# Side-chain swaps in a nanobody against ribosomal protein uS9

The target is small ribosomal subunit protein uS9: MATTYATGKRKTAIAKVWVKPGSGKISVNGVDLNTWLGGHEAIKLKVVQPLLVTKQETSMDIKATTLGGGYSAQAEALRHGISRALAAMDADFRALLKPKGLLTRDSRTVERKKYGRRKARRSPQFSKR

The starting nanobody, numbered sequentially: QVQLVESGGGLVQAGGSLRLSCAASGYTSSLWWMGWYRQAPGKERELVAGIIISDGTPYYADSVKGRFTISRDNAKNTVYLQMNSLKPEDTAVYYCAAFSDTETMEEYWGQGTQVTVSS

This is the structural model for those sequences.
């Protein structure tokens, strides 16, 4: 079966993600996702959100490795990588994922509020906020 | 700093219905997800249904699709789980959960409400 590879990034965290059709098994750094999560449901939800959006939570097997950053950043890197892999597999998945902002690495203000507008690129001292 | 108040659990015969409510109060503007999770004795906690706060999109576990409906009252920061066609395997403690979209990724959980479905 064909395996789709993608990377995801958030801050200094990097996730490498391999996705193929399967039964919903997910592993991260060699351990089952639930073990990797240590019982944190919010983190689990962030990681699997692309599967929920595309309704593939029981139809894909995923292997991933993560490094760098903290716990939250690694979860977002995984989310990003899974989203990109799913989008590469199927244009319908891409159409579901793109409006949710899941295909871009920076889901916050990219120094700008701008995923539909690139007009105001401001200095790093951006106030903030 | 979110508090969740659950209600609506109880004992019901198979085929019956229950409606769970969960009201969120406090600093709710950072919430991105509210949903229902359940845990039966000897099993791991599992997602039942949830809503993305920003657009109202619902998600359901396969085991409850077509039988359960999640909804949200935006004015009251309250989510509801309408549970129809209940089966004995739906017996569990049901927890409301709300998750923040901040760097700390806060989880807020209700205390749980027992749902028991007898045959």

All structures and binding effects here are model predictions, and experiments might disagree.

## Step 1: tryptophan in place of Tyr59

How does this CDR2 swap affect recognition of the target?

Result: Predicted recognition suffers. Tyr59 rests against the target's Leu52 and Val53, whereas the variant has no reliable docked position. The larger ring may fit poorly with its present neighbours. The starting sequence remains the working design.

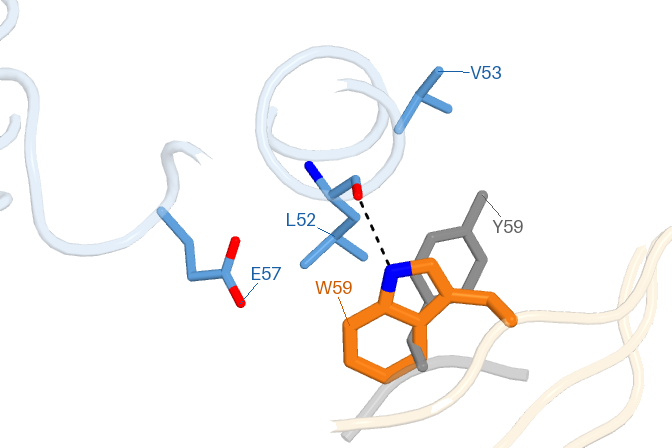
Tryptophan in place of Tyr59 near target Leu52, Val53 and Glu57, with the old side chain gray, the new one orange and target residues blue. In every panel, a dashed line is a polar contact in that particular model; a bond that most other predictions lack is treated as absent in the text.

## Step 2: arginine in place of Trp32, glutamine in place of Ile52, serine in place of Tyr59

How does this variant bind compared with the working design?

Result: It is predicted to bind more weakly. Trp32, in CDR1, covers the target's Leu45, Lys46 and Gln49, while Ile52 grazes Gln49. Losing nonpolar surface at all three positions may explain the uncertain docking, but no single swap can be blamed.

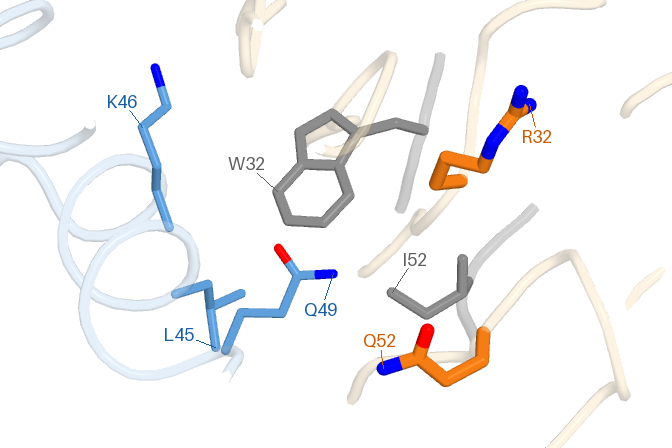
Arginine in place of Trp32 and glutamine in place of Ile52, near target Leu45, Lys46 and Gln49.

## Step 3: glutamate in place of Thr57, tyrosine in place of Phe99, leucine in place of Glu103

What would you expect from these swaps?

Result: Expect weaker binding. Thr57 hydrogen-bonds to the target's Lys100. In CDR3, Phe99 lies against target Glu41, Ala42 and Leu45, and Glu103 forms a salt bridge with target Lys11. Leucine cannot keep that bridge, one possible reason the variant's placement is unresolved.

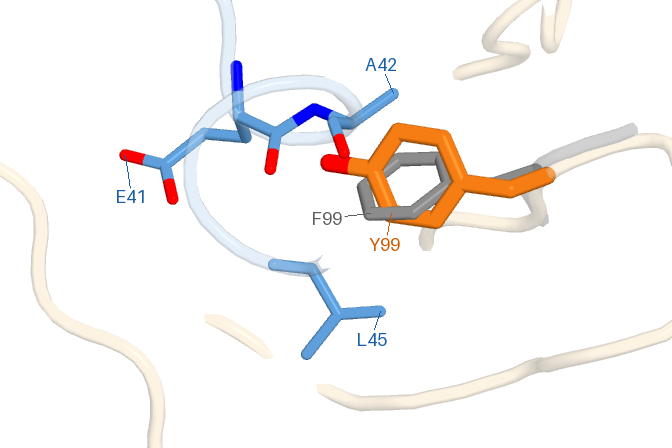
Tyrosine in place of Phe99, overlaid on the earlier pose near target Glu41, Ala42 and Leu45.

## Step 4: glutamate in place of Phe99, aspartate in place of Glu103

Is this pair likely to help or hurt the interaction?

Result: The model says it hurts, and finds no dependable pose. Glutamate would put a negative charge beside the target's Glu41, and the shorter aspartate may struggle to reach target Lys11.

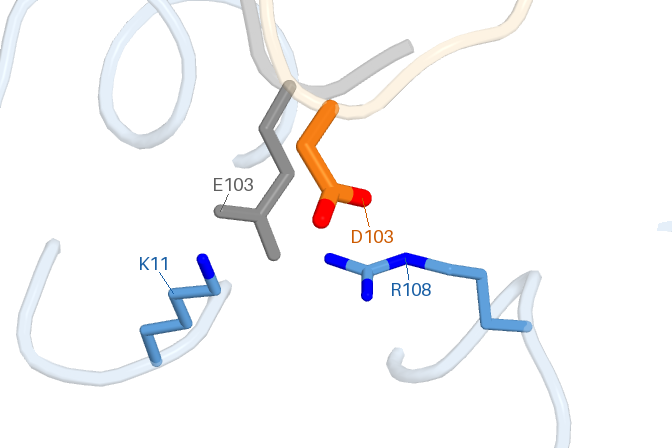
Aspartate in place of Glu103, overlaid on the earlier pose near target Lys11 and Arg108.

## Step 5: aspartate in place of Trp33, tyrosines in place of Asp101 and Met105

Do these swaps strengthen, weaken or preserve binding?

Result: They weaken it, by this prediction. Trp33 contacts the target's Leu45, Asp101 pairs with its Lys46, and Met105 nestles against its Ile43, Lys46 and Ser72. The variant docks uncertainly, perhaps through lost packing, the lost charge pair or crowding.

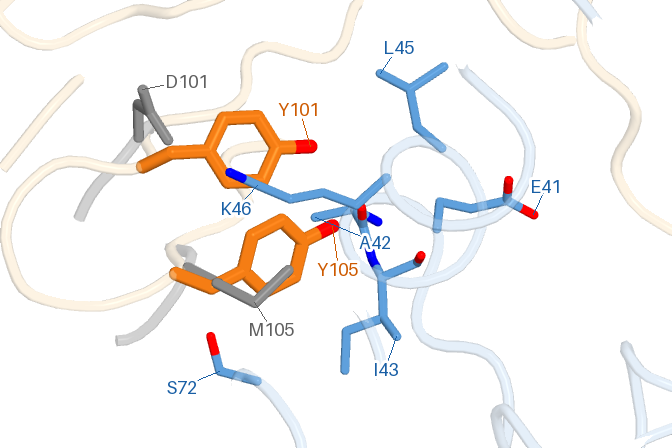
Tyrosines in place of Asp101 and Met105, overlaid on the earlier pose near target Ile43, Lys46 and Ser72.

## Step 6: valine in place of Ile52, phenylalanine in place of Thr57, tryptophan in place of Tyr59

How does this combination rank for binding?

Result: It is a predicted improvement and becomes the working design. Val52 still only brushes the target's Gln49. Phe57 trades a hydrogen bond for packing against target Val53 and Lys100, and Trp59 meets target Leu52 and Glu57. The binder's framework Tyr37 gains a hydrogen bond to target Glu41. Since Trp59 alone did worse, its effect appears to depend on the accompanying swaps.

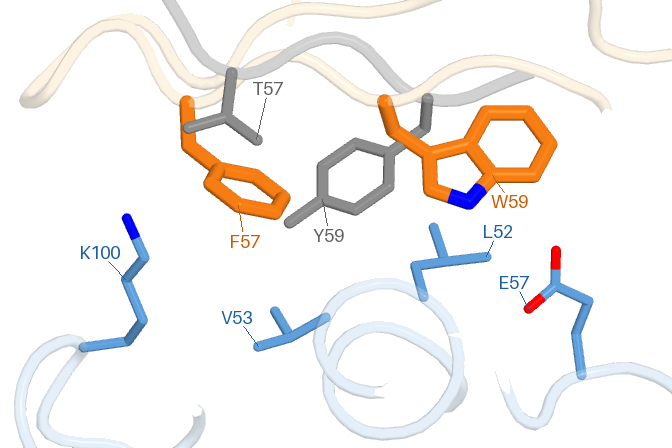
Phenylalanine in place of Thr57 and tryptophan in place of Tyr59, near target Leu52, Val53, Glu57 and Lys100.

## Step 7: arginine in place of Glu107

What does this CDR3 swap do to recognition?

Result: Predicted recognition suffers badly. Glu107 sits against the target's His40, Glu41 and Ala42, hydrogen-bonding to the backbone of the latter two. A carboxylate suits exposed backbone NH groups at a helix's start. Arginine cannot accept such bonds, which may explain why no clear pose emerges.

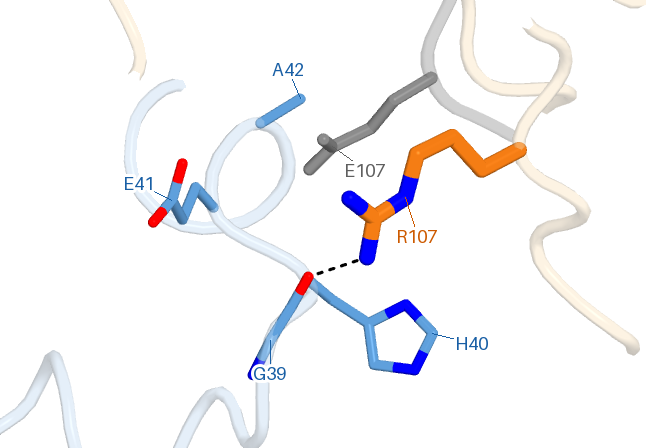
Arginine in place of Glu107, near target His40, Glu41 and Ala42.

## Step 8: leucine in place of Ser100

How does this variant compare with the working design?

Result: It is predicted to bind far more weakly, with no trustworthy placement. Ser100, in CDR3, has no consistent target contact, so contacts do not explain the drop.

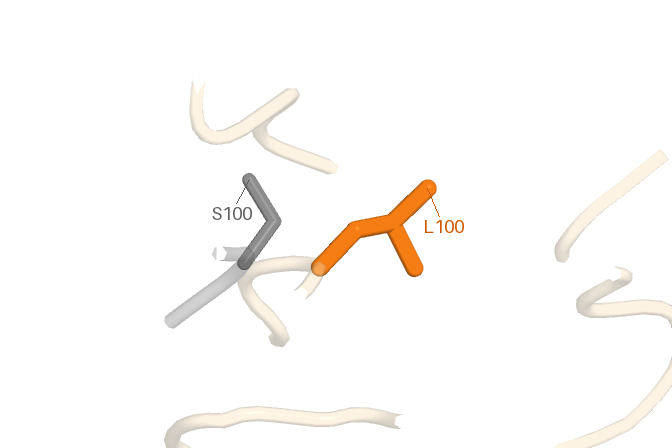
Leucine in place of Ser100, with no target residue close enough to draw.

## Step 9: histidine in place of Val52, tryptophan in place of Met105

What should we expect from this pair?

Result: Expect much weaker binding, with docking left uncertain. Rigid tryptophan may crowd the spot by target Ile43, Lys46 and Ser72 that flexible methionine fills, though histidine near target Gln49 could also be responsible.

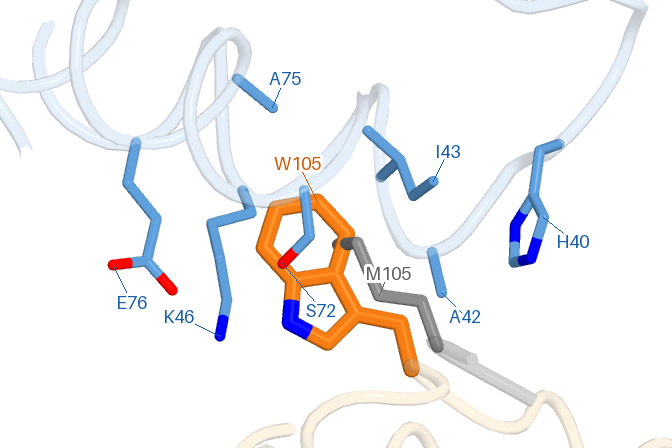
Tryptophan in place of Met105, near target Ile43, Lys46 and Ser72.

## Step 10: proline in place of Phe57

Will this swap help or hurt the interaction?

Result: It is predicted to hurt greatly, leaving no convincing pose. Proline probably offers neither phenylalanine's packing on target Val53 and Lys100 nor threonine's hydrogen bond, and may distort CDR2.

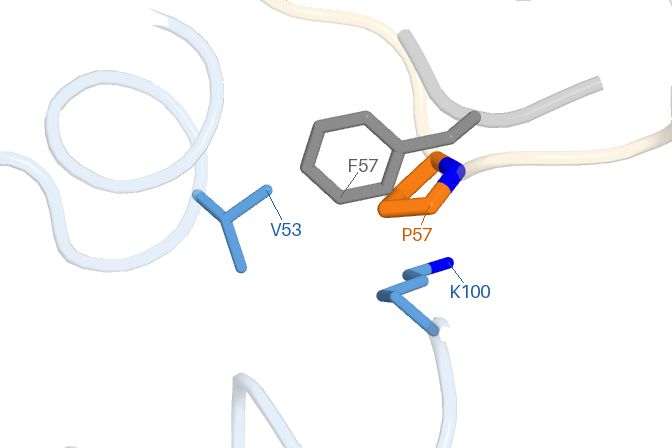
Proline in place of Phe57, overlaid on the earlier pose near target Val53 and Lys100.

## Step 11: phenylalanine in place of Trp33

Does this CDR1 swap strengthen, weaken or preserve binding?

Result: It roughly preserves it, by this prediction. Either ring rests on the target's Leu45, suggesting that the smaller one suffices. The working design keeps Trp33.

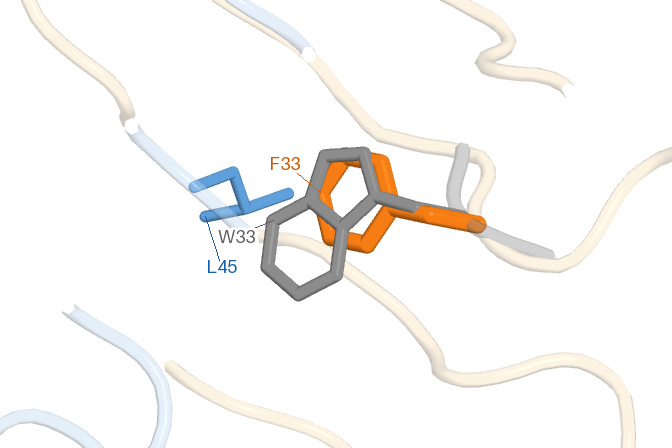
Phenylalanine in place of Trp33, near target Leu45.

## Step 12: leucine in place of Phe99

How does this variant rank for binding?

Result: It is a large predicted regression, without a reliable pose. Leucine is also nonpolar, so the target's Glu41, Ala42 and Leu45 seem to need phenylalanine's broad, flat face.

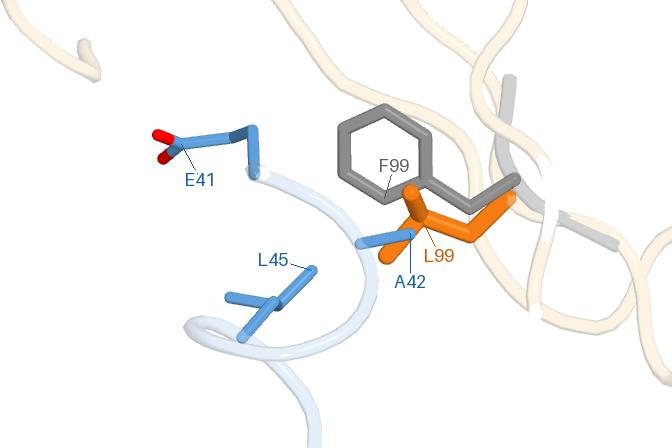
Leucine in place of Phe99, overlaid on the earlier pose near target Glu41, Ala42 and Leu45.

## Step 13: glutamate in place of Pro58

How does this CDR2 swap affect recognition?

Result: Predicted recognition improves, and Glu58 joins the working design. Neither residue touches the target consistently, so contacts offer no explanation. Removing proline might let the neighbouring binder rings settle better.

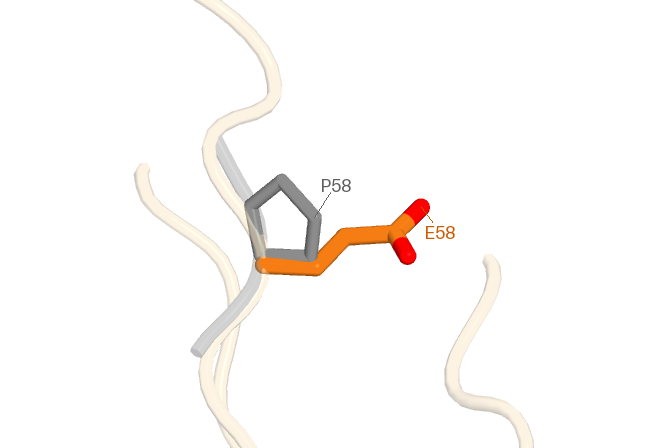
Glutamate in place of Pro58, with no target residue close enough to draw.

## Step 14: phenylalanine in place of Val52, leucine in place of Ser100

How does this variant bind relative to the working design?

Result: It is predicted to bind more tightly, and both swaps are kept. Phe52 packs against the target's Leu45 and Gln49, where valine only skimmed Gln49. Meanwhile, binder Trp32 stops packing against Gln49, and binder Tyr37 against target Glu41. Leu100 makes no steady contact and did badly alone in step 8, so Phe52 plausibly drives the gain, though it is never tested separately.

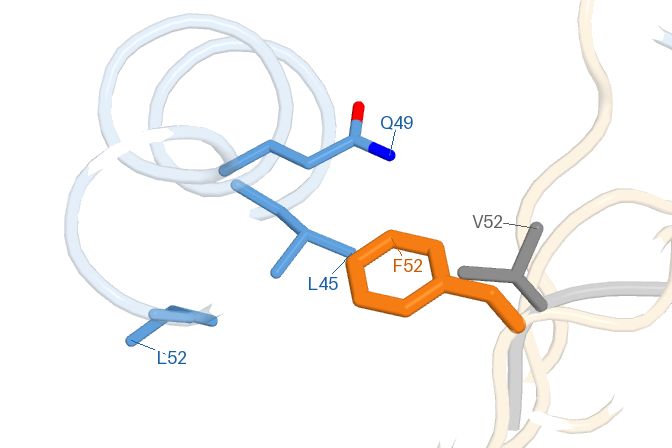
Phenylalanine in place of Val52, near target Leu45, Gln49 and Leu52.

## Step 15: tryptophan in place of Ser54, lysine in place of Thr102

What would you expect from these two swaps?

Result: Expect roughly unchanged binding. Ser54 has no steady contact, and Trp54 only grazes the target's Pro99, Lys100, Glu111 and Lys114. Lys102 exchanges a glancing contact with target Ser72 for a backbone hydrogen bond with target Arg108, while binder Met105 shifts from Ser72 to target Ala42. These changes may be too peripheral to matter, and neither swap is kept.

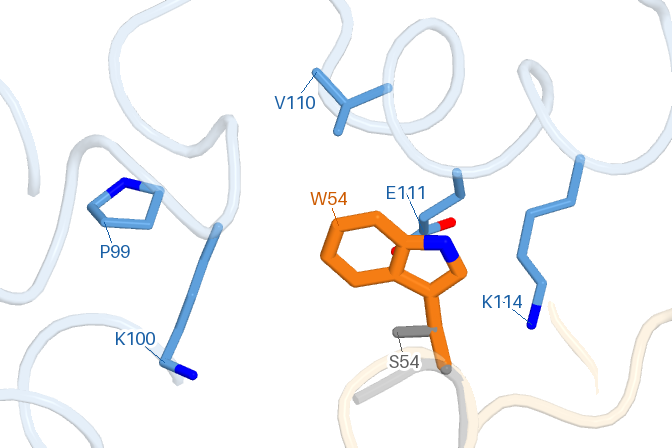
Tryptophan in place of Ser54, near target Pro99, Lys100, Glu111 and Lys114.

## What this target wants from a binder

The best design carries Phe52, Phe57, Glu58, Trp59 and Leu100. It has a confidently modelled interface and is predicted to bind far better than the start.

Its sequence is: QVQLVESGGGLVQAGGSLRLSCAASGYTSSLWWMGWYRQAPGKERELVAGIFISDGFEWYADSVKGRFTISRDNAKNTVYLQMNSLKPEDTAVYYCAAFLDTETMEEYWGQGTQVTVSS

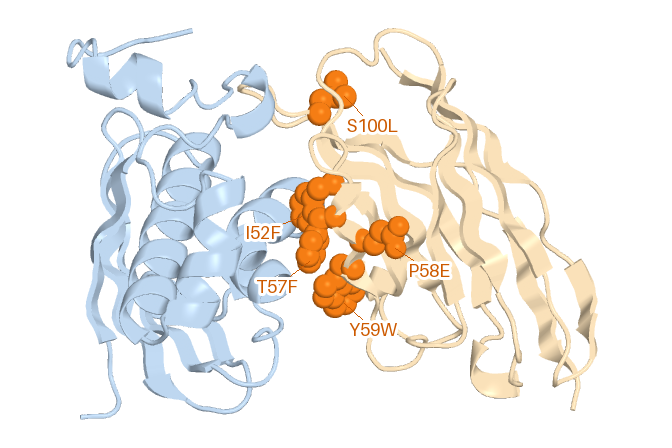
The final complex, with the target pale blue, the binder pale orange and side chains that differ from the start as orange spheres.

The predictions favor aromatic rings along the target's helical stretch from Glu41 to Val53. Binder Trp32, Phe52, Phe99 and either tryptophan or phenylalanine at 33 surround target Leu45. Framework Trp109 meets target Glu41, while binder Phe57 and Trp59 cover target Val53 and Leu52, with Trp59 also hydrogen-bonding to target Glu57.

They also favor keeping the binder's flexible Met105 and its acidic residues: Asp55, Asp101 and Glu103 pair with target Lys100, Lys46 and Lys11 respectively, and Glu107 binds the target backbone.

They argue against arginine at binder position 107, leucine at 99 and proline at 57, and less conclusively against bulky rings at 105. Trp59 and Leu100 each do worse alone yet belong to improved combinations, so judge them together with their accompanying swaps.